The target is a bacterial HIT domain-containing protein, a member of the histidine triad family.

Target sequence: MTRAADCPLCESDGGVVVWRNAALRVVLPDEPDYPGFCRVIWEDHVAELSDLDAPSRGQLFDAIVVVERVLRAHLACDKVNVASLGNMVAHQHWHVIPRFRDDAHFPQSVWSARQREVAPDVLTARRARAATVGIALRDALDNAFAPRP

The binder is a nanobody, numbered sequentially along its chain.

Starting sequence: QVQLQESGGGLVQPGGSLRLSCAASGFTLGYYTMSWVRQAPGEGREWVSYILGEAGNTYYADSVKGRFTIARDNVKNTLYLLMDSLKSDDTAVYYCARPKDLLAVTVRLSTLGVWGQGTQVTVSS

Backbone model:
């Protein structure tokens, strides 16, 4: 396992781990404005997408697609954003973000200025629906990455 | 040990300027969304400004926009708030704060898990 000194994603999981294999992990950060917000994090310290070989990139994007499908089905969100930035934390990680047309930043990225305050009852309902997303993710990722006979 | 320590507060006349500093220890400040929050006498806590850890974008409350500037120095592991054109309404204890989670994008008082002790800013007319 390749690690880098002072890398916070080598030193910690980056959120509550809902699924992991030898290559990557899927975590849920604490994002009360974005219930169901996930990160897909490569286990080894690799900075750029092109530093991964083709099978590794395939596995990474297969996991991202499974996560996106679960979020769409489980939360009935209007869109899912998939993004990797890495300017500050270079370790390969991908944000998979359920978006609603009335969320705090829509139509802008979650890294932009807030557009609105989302009604507390709407957020409470979204958080309640998201409470079981970790179970759904684990089940889907276990199935997608199960060894084939 | 994760800690934040503010300094640079003081007494200043209206129209004056101050620079607040927030020294971070036990973590790399640049990896986190960092906030300045203030509390005026008898009031609740009010966010003032933040700088995103992932993207580096800066944001300001309407009450301070154009007068205050948030900045960070990753070499010194220090956050700053440069305050110009100070008004009596700016009198408050100023805190720097960090979220519990790395890469957090939600900016709410409830997500802030590490707080400094605060530094008093008094703008006397």
């Amino acid at each position: 396992m390749t690690r880098a000194a002072d890398c916070p994603l080598c030193e910690s999981d980056g959120g509550v781990v809902v699924w992991r294999n030898a290559a990557l992990r899927v975590v849920l950060p604490d994002e009360p404005d974005y219930p169901g917000f996930c990160r897909v994090i490569w286990e080894d310290h690799v900075a750029e997408l092109s530093d991964l070989d083709a099978p590794s990139r395939g596995q990474l994007f297969d996991a991202i697609v499974v996560v996106e499908r679960v979020l769409r089905a489980h939360l009935a969100c209007d869109k899912v954003n998939v993004a990797s930035l890495g300017n500050m934390v270079a370790h390969q990680h991908w944000h998979v973000i359920p978006r609603f047309r009335d969320d705090a930043h829509f139509p802008q990225s979650v890294w932009s200025a807030r557009q609105r305050e989302v009604a507390p009852d709407v957020l409470t309902a979204r958080r309640a629906r998201a409470a079981t997303v970790g179970i759904a993710l684990r089940d889907a990722l276990d199935n997608a990455f199960a060894p084939r006979p | 040990q994760v800690q934040l320590q503010e300094s640079g507060g003081g007494l200043v006349q209206p129209g004056g300027s101050l620079r607040l500093s927030c020294a971070a220890s036990g973590f790399t400040l640049g990896y986190y969304t960092m906030s300045w929050v203030r509390q005026a006498p008898g009031e609740g806590r009010e966010w003032v400004s933040y700088i995103l850890g992932e993207a580096g974008n800066t944001y300001y409350a309407d009450s301070v926009k154009g007068r205050f500037t948030i900045a960070r120095d990753n070499v010194k592991n220090t956050l700053y708030l440069l305050m110009d054109s100070l008004k009596s309404d700016d009198t408050a204890v100023y805190y720097c704060a960090r979220p519990k989670d790395l890469l957090a994008v939600t900016v709410r008082l409830s997500t802030l898990g590490v707080w400094g002790q605060g530094t008093q800013v008094t703008v006397s007319s």

The target site is mostly loops, with an acidic stretch from Asp30 to Asp33, nonpolar side chains such as Pro8, Val89 and Trp111, and Arg39, His93 and His95 on strands. All structures and binding changes here are computational predictions, not observations. Mutations are always in the binder; residues with three-letter names are the target's unless marked otherwise.

## Round 1

Problem: Binder Leu103 lies against Arg39, Val89 and His93, while binder Ala104 grazes Glu31 and Arg39. True or false: L103R+A104S strengthens predicted binding.

Solution: False; predicted binding gets far weaker. No reliable pose emerges, though arginine plausibly suffers beside the positive Arg39.

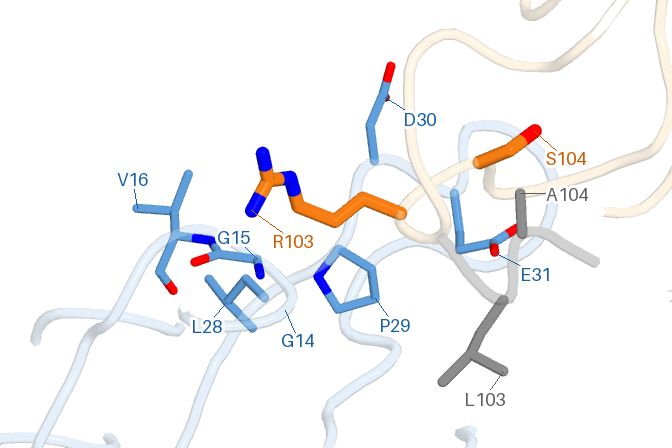
L103R+A104S overlaid on the earlier pose near Pro29, Asp30 and Glu31, with old side chains gray, new ones orange and target residues blue. Dashes in these pictures mark polar contacts in a single prediction; only those that persist from model to model count as bonds in the text.

## Round 2

Problem: Binder Tyr31 hydrogen-bonds to Asp6's backbone and touches Pro8, Met88 and Val89; binder Ala55 touches Trp111. Does Y31W+A55I enhance predicted binding?

Solution: Yes, and it becomes the running best. Tryptophan loses the hydrogen bond but covers Asp6, Cys7, Pro8 and Val89, while isoleucine reaches Leu85 as well as Trp111. Burying more nonpolar surface probably helps.

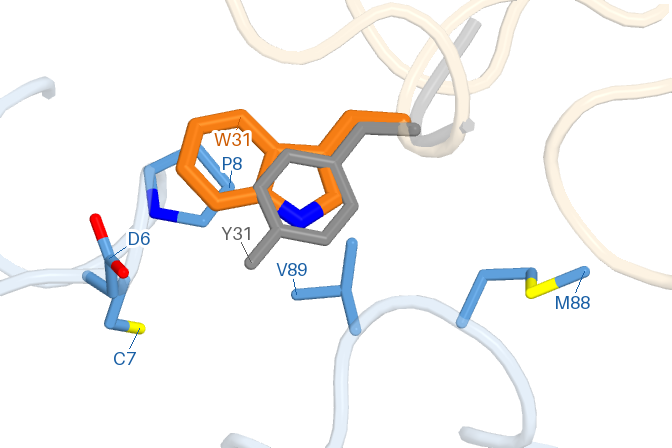
Y31W beside Asp6, Cys7, Pro8 and Val89.

## Round 3

Problem: Binder Gly53 grazes Met88, and binder Ile55 rests on Leu85 and Trp111. Would G53W+I55M leave binding unaffected?

Solution: No, predicted binding drops sharply. Methionine keeps both partners and tryptophan reaches Met88, Val89 and His95, but binder Glu54 loses its bond to His95. The added bulk may crowd its neighbours.

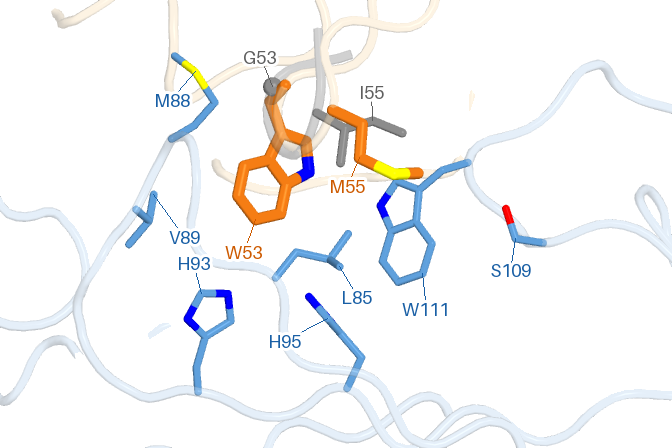
G53W+I55M among Leu85, Met88, His95 and Trp111.

## Round 4

Problem: Binder Glu54 hydrogen-bonds to Gly86, His93 and His95; binder Arg108 forms salt bridges with Asp33 and Glu117. Does E54W+R108H outperform the running best?

Solution: No, it is predicted to underperform badly. Tryptophan finds no lasting partner, histidine only brushes Pro32, and the pose shifts. Losing two polar anchors together is the likely cause.

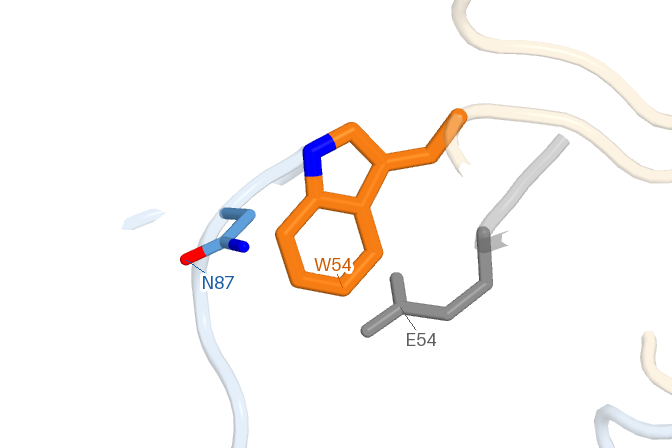
E54W near Asn87, with the old binder overlaid on the new pose.

## Round 5

Problem: Binder Glu54 bonds to Gly86, His93 and His95, binder Tyr59 to the Trp111 and Ala113 backbones, and binder Asp101 to Asp30's backbone. How would you describe the impact of E54D+Y59D+D101E on binding?

Solution: Positive, by prediction, and all three carry forward. The shorter binder Asp54 hydrogen-bonds to the backbone of Gly86, Asn87 and Met88. Position 59 keeps only a contact with Ala113, while 101 retains its bond and adds packing against Pro29 and Asp30. A carboxylate nested against loop backbone may explain the gain, though no mutation is tested alone.

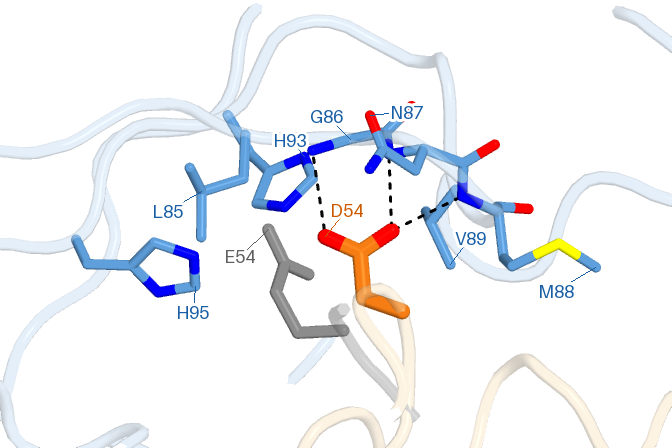
E54D beside Gly86, Asn87 and Met88.

## Round 6

Problem: Binder Asn57 bonds to Trp111's backbone; binder Thr106 bonds to Glu31 and Asp33 and touches Pro32. Up, down, or flat: predicted binding after N57V+T106N?

Solution: Far down. Valine trades the hydrogen bond for contact with Ser112, and asparagine loses Pro32 and one bond to Glu31. Both original side chains seem to supply well-placed polar groups.

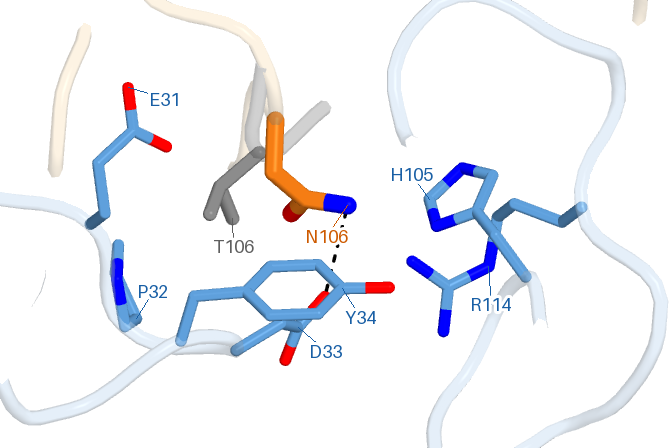
T106N beside Glu31, Pro32 and Asp33.

## Round 7

Problem: Binder Ile55 touches Leu85 and Trp111, binder Leu103 meets Val89 and His93, and binder Val105 sits among Tyr34, Phe37, Val110 and Trp111. True or false: I55V+L103K+V105L strengthens binding.

Solution: False; predicted binding gets weaker. Positions 55 and 105 keep most partners. Lysine bonds to His93 and His95 but brings positive charge near Arg39, which may outweigh those bonds.

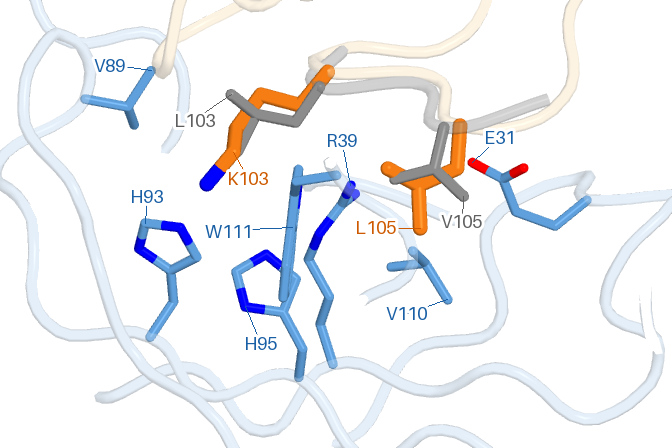
L103K+V105L among Arg39, His93, His95 and Trp111.

## Round 8

Problem: Binder Leu52 touches Trp111, binder Asp54 grips the Gly86 loop, and binder Thr106 bonds to Glu31 and Asp33. Does L52A+D54I+T106V enhance binding?

Solution: No, it greatly reduces predicted binding. The binder cannot be placed with confidence, but neither isoleucine nor valine can make side-chain hydrogen bonds, a likely cost.

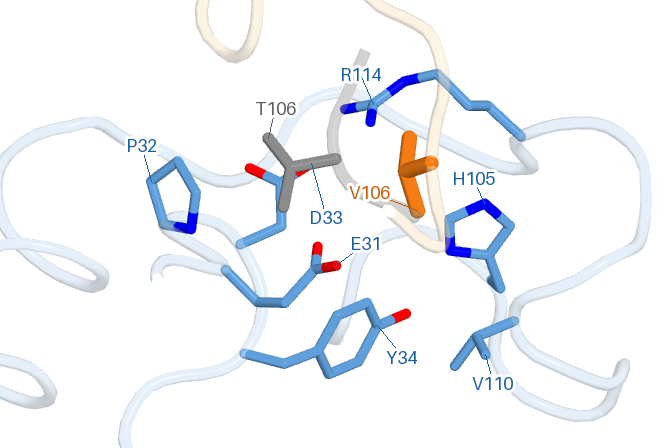
T106V near Glu31, Pro32, Asp33 and Tyr34.

## Round 9

Problem: Binder Asp59 touches Ala113, binder Glu101 meets Pro29 and Asp30, and binder Leu103 lies on Val89 and His93. Would D59S+E101D+L103H leave binding unaffected?

Solution: No, predicted binding drops. Serine loses Ala113, and aspartate packs less while sitting near Asp30's like charge. Histidine keeps leucine's partners and bonds to His93, apparently without making up the difference.

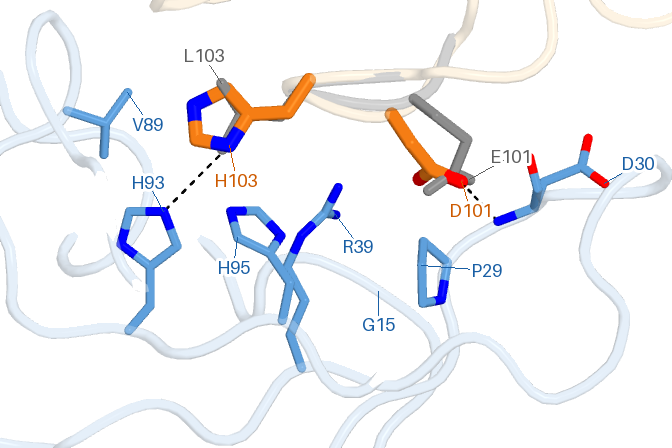
E101D+L103H near Pro29, Asp30, Arg39 and His93.

## Round 10

Problem: Binder Trp31 covers the patch around Pro8 and Val89, binder Asp54 holds the Gly86 loop, and binder Asp59 touches Ala113. Does W31E+D54A+D59E outperform the running best?

Solution: No, it is predicted to fall far short. With no dependable pose, we can only suspect the combined loss of aromatic packing and loop hydrogen bonds.

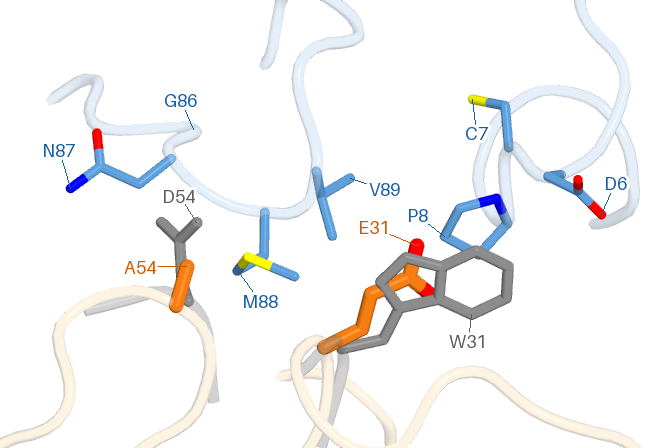
W31E+D54A overlaid on the earlier pose near Pro8, Gly86 and Met88.

## Round 11

Problem: Binder Asp54 bonds along the Gly86 loop, and binder Thr106 spans Glu31 to Asp33. How would you describe the impact of D54E+T106S on predicted binding?

Solution: Strongly negative. Glutamate bonds to His93 and, through its backbone, Met88, but releases Gly86 and Asn87. Serine loses Pro32 and one Glu31 bond. Exact shape appears to matter even when the chemistry is conserved.

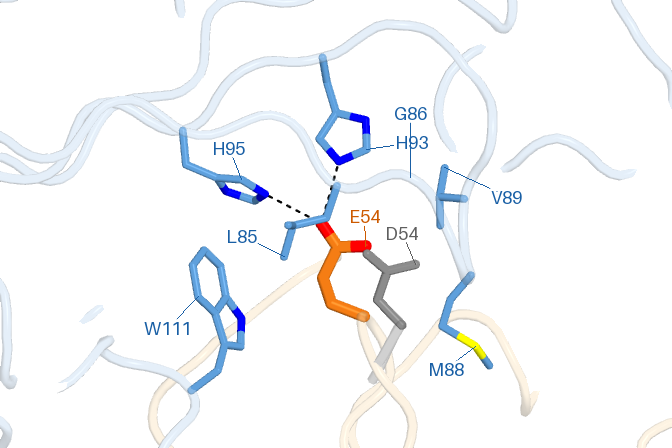
D54E among Gly86, Met88 and His93.

## Round 12

Problem: Binder Gly30 skims Met88, whose backbone binder Asp54 holds along with those of Gly86 and Asn87. Up, down, or flat: predicted binding after G30H+D54T?

Solution: Steeply down. Histidine settles against Met88, but threonine bonds to Trp111 instead of the loop, probably a poor exchange.

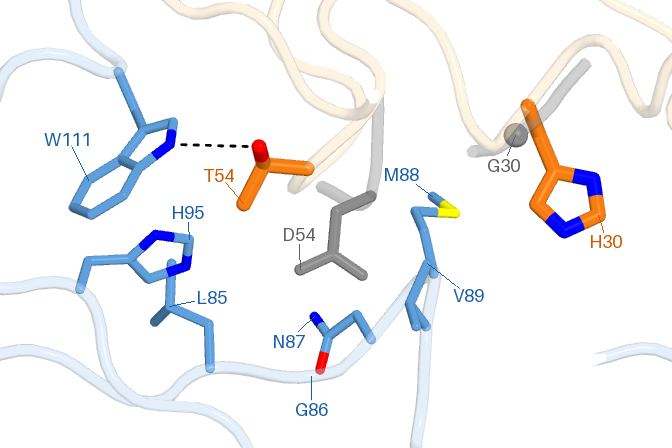
G30H+D54T near Gly86, Met88 and Trp111.

## Round 13

Problem: Binder Leu52 touches Trp111, binder Leu102 meets Pro8 and Leu9, and binder Thr106 bonds to Glu31 and Asp33. True or false: L52E+L102I+T106V strengthens binding.

Solution: False; predicted binding gets much weaker. There is no trustworthy pose to inspect, but charge against Trp111 and the missing threonine hydroxyl are reasonable suspects.

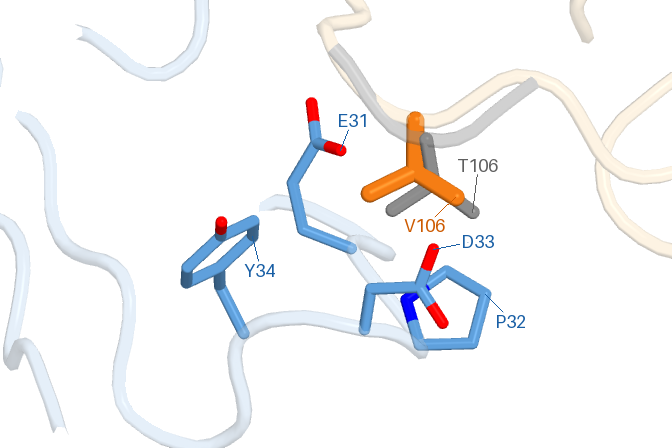
T106V beside Glu31, Pro32 and Asp33.

## Round 14

Problem: Binder Ile55 contacts Leu85 and Trp111, binder Leu103 meets Val89 and His93, and binder Val105 occupies the Phe37 pocket. Does I55F+L103Q+V105M enhance binding?

Solution: No, it sharply reduces predicted binding. Glutamine bonds to His93 but gives up leucine's packing, which may be costly. Phenylalanine and methionine keep most partners, so the contacts leave their roles unclear.

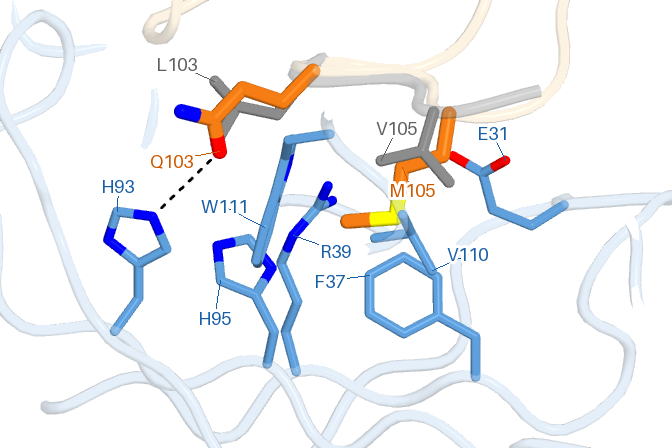
L103Q+V105M among Phe37, Arg39, His93 and Trp111.

## Round 15

Problem: Binder Pro99 has no stable target contact, and binder Ala104 only brushes Glu31. Is it true that P99S+A104Q would leave binding unaffected?

Solution: No, predicted binding rises, making this the running best. Glutamine bonds to Asp30's backbone and lies against Glu31, while binder Leu102 gains a backbone bond to Arg39. A neutral hydrogen-bond donor plausibly suits this acidic stretch. Serine stays off the target but could contribute through loop shape.

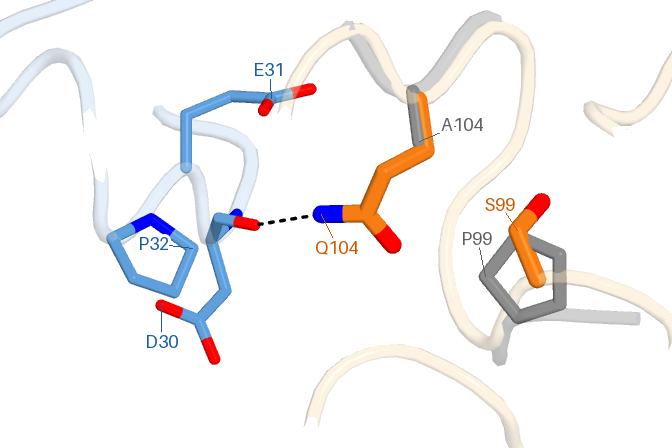
P99S+A104Q with Asp30, Glu31 and Pro32.

## Round 16

Problem: Binder Asp54 bonds to the Gly86 loop, and binder Glu101 to Asp30's backbone. Does D54A+E101I outperform the running best?

Solution: No, it is predicted to underperform. Alanine hardly reaches Asn87 and Met88, and isoleucine touches Pro29 and Asp30 without bonding. The lost hydrogen bonds probably outweigh any relief from repulsion by Asp30.

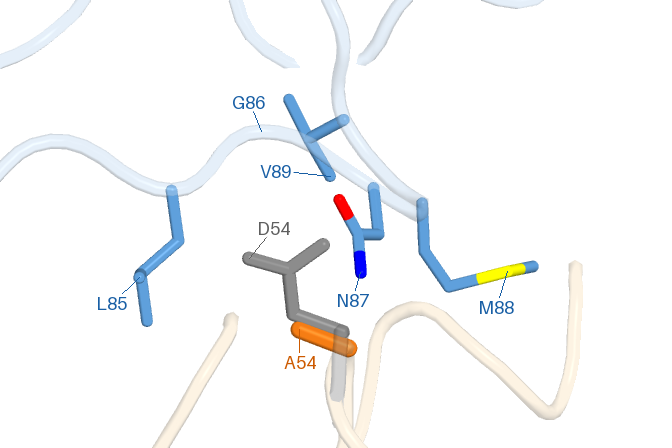
D54A beside Gly86, Asn87 and Met88.

## What the target wants

The overall best comes from round 15 and carries Y31W+E54D+A55I+Y59D+P99S+D101E+A104Q. It is predicted to bind far better than the start, with a confidently modelled interface.

Final sequence: QVQLQESGGGLVQPGGSLRLSCAASGFTLGWYTMSWVRQAPGEGREWVSYILGDIGNTDYADSVKGRFTIARDNVKNTLYLLMDSLKSDDTAVYYCARSKELLQVTVRLSTLGVWGQGTQVTVSS

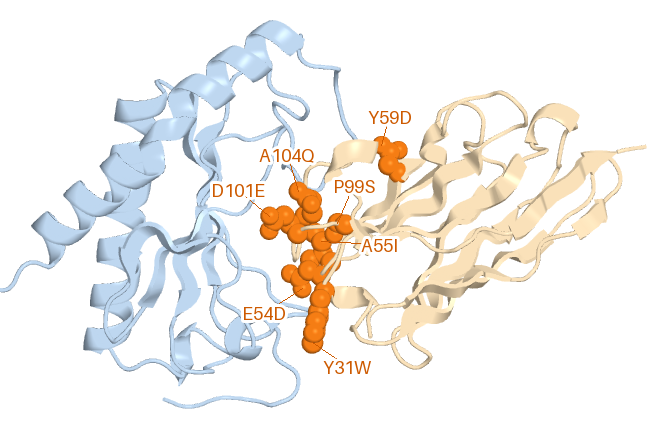
The final complex, with the target pale blue, the binder pale orange and side chains that differ from the start as orange spheres.

The predictions favor nonpolar packing from several binder positions: tryptophan at 31 over Pro8 and Val89, leucine at 52 and isoleucine at 55 on Trp111, leucines at 102 and 103 against Leu9 and Val89 respectively, and valine at 105 beside Phe37.

They also favor polar binder side chains sized to reach exposed target backbone: aspartate at 54 for the Gly86 loop, asparagine at 57 for Trp111, glutamate at 101 and glutamine at 104 for Asp30, and threonine at 106 for Asp33. Arginine at 108 adds salt bridges to Asp33 and Glu117.

Because mutations always come in groups here, individual preferences remain inferences. Still, the predictions argue against positive or polar residues at binder position 103, tryptophan at 53 or 54, and replacing binder Asp54 or Thr106, even with a close chemical relative.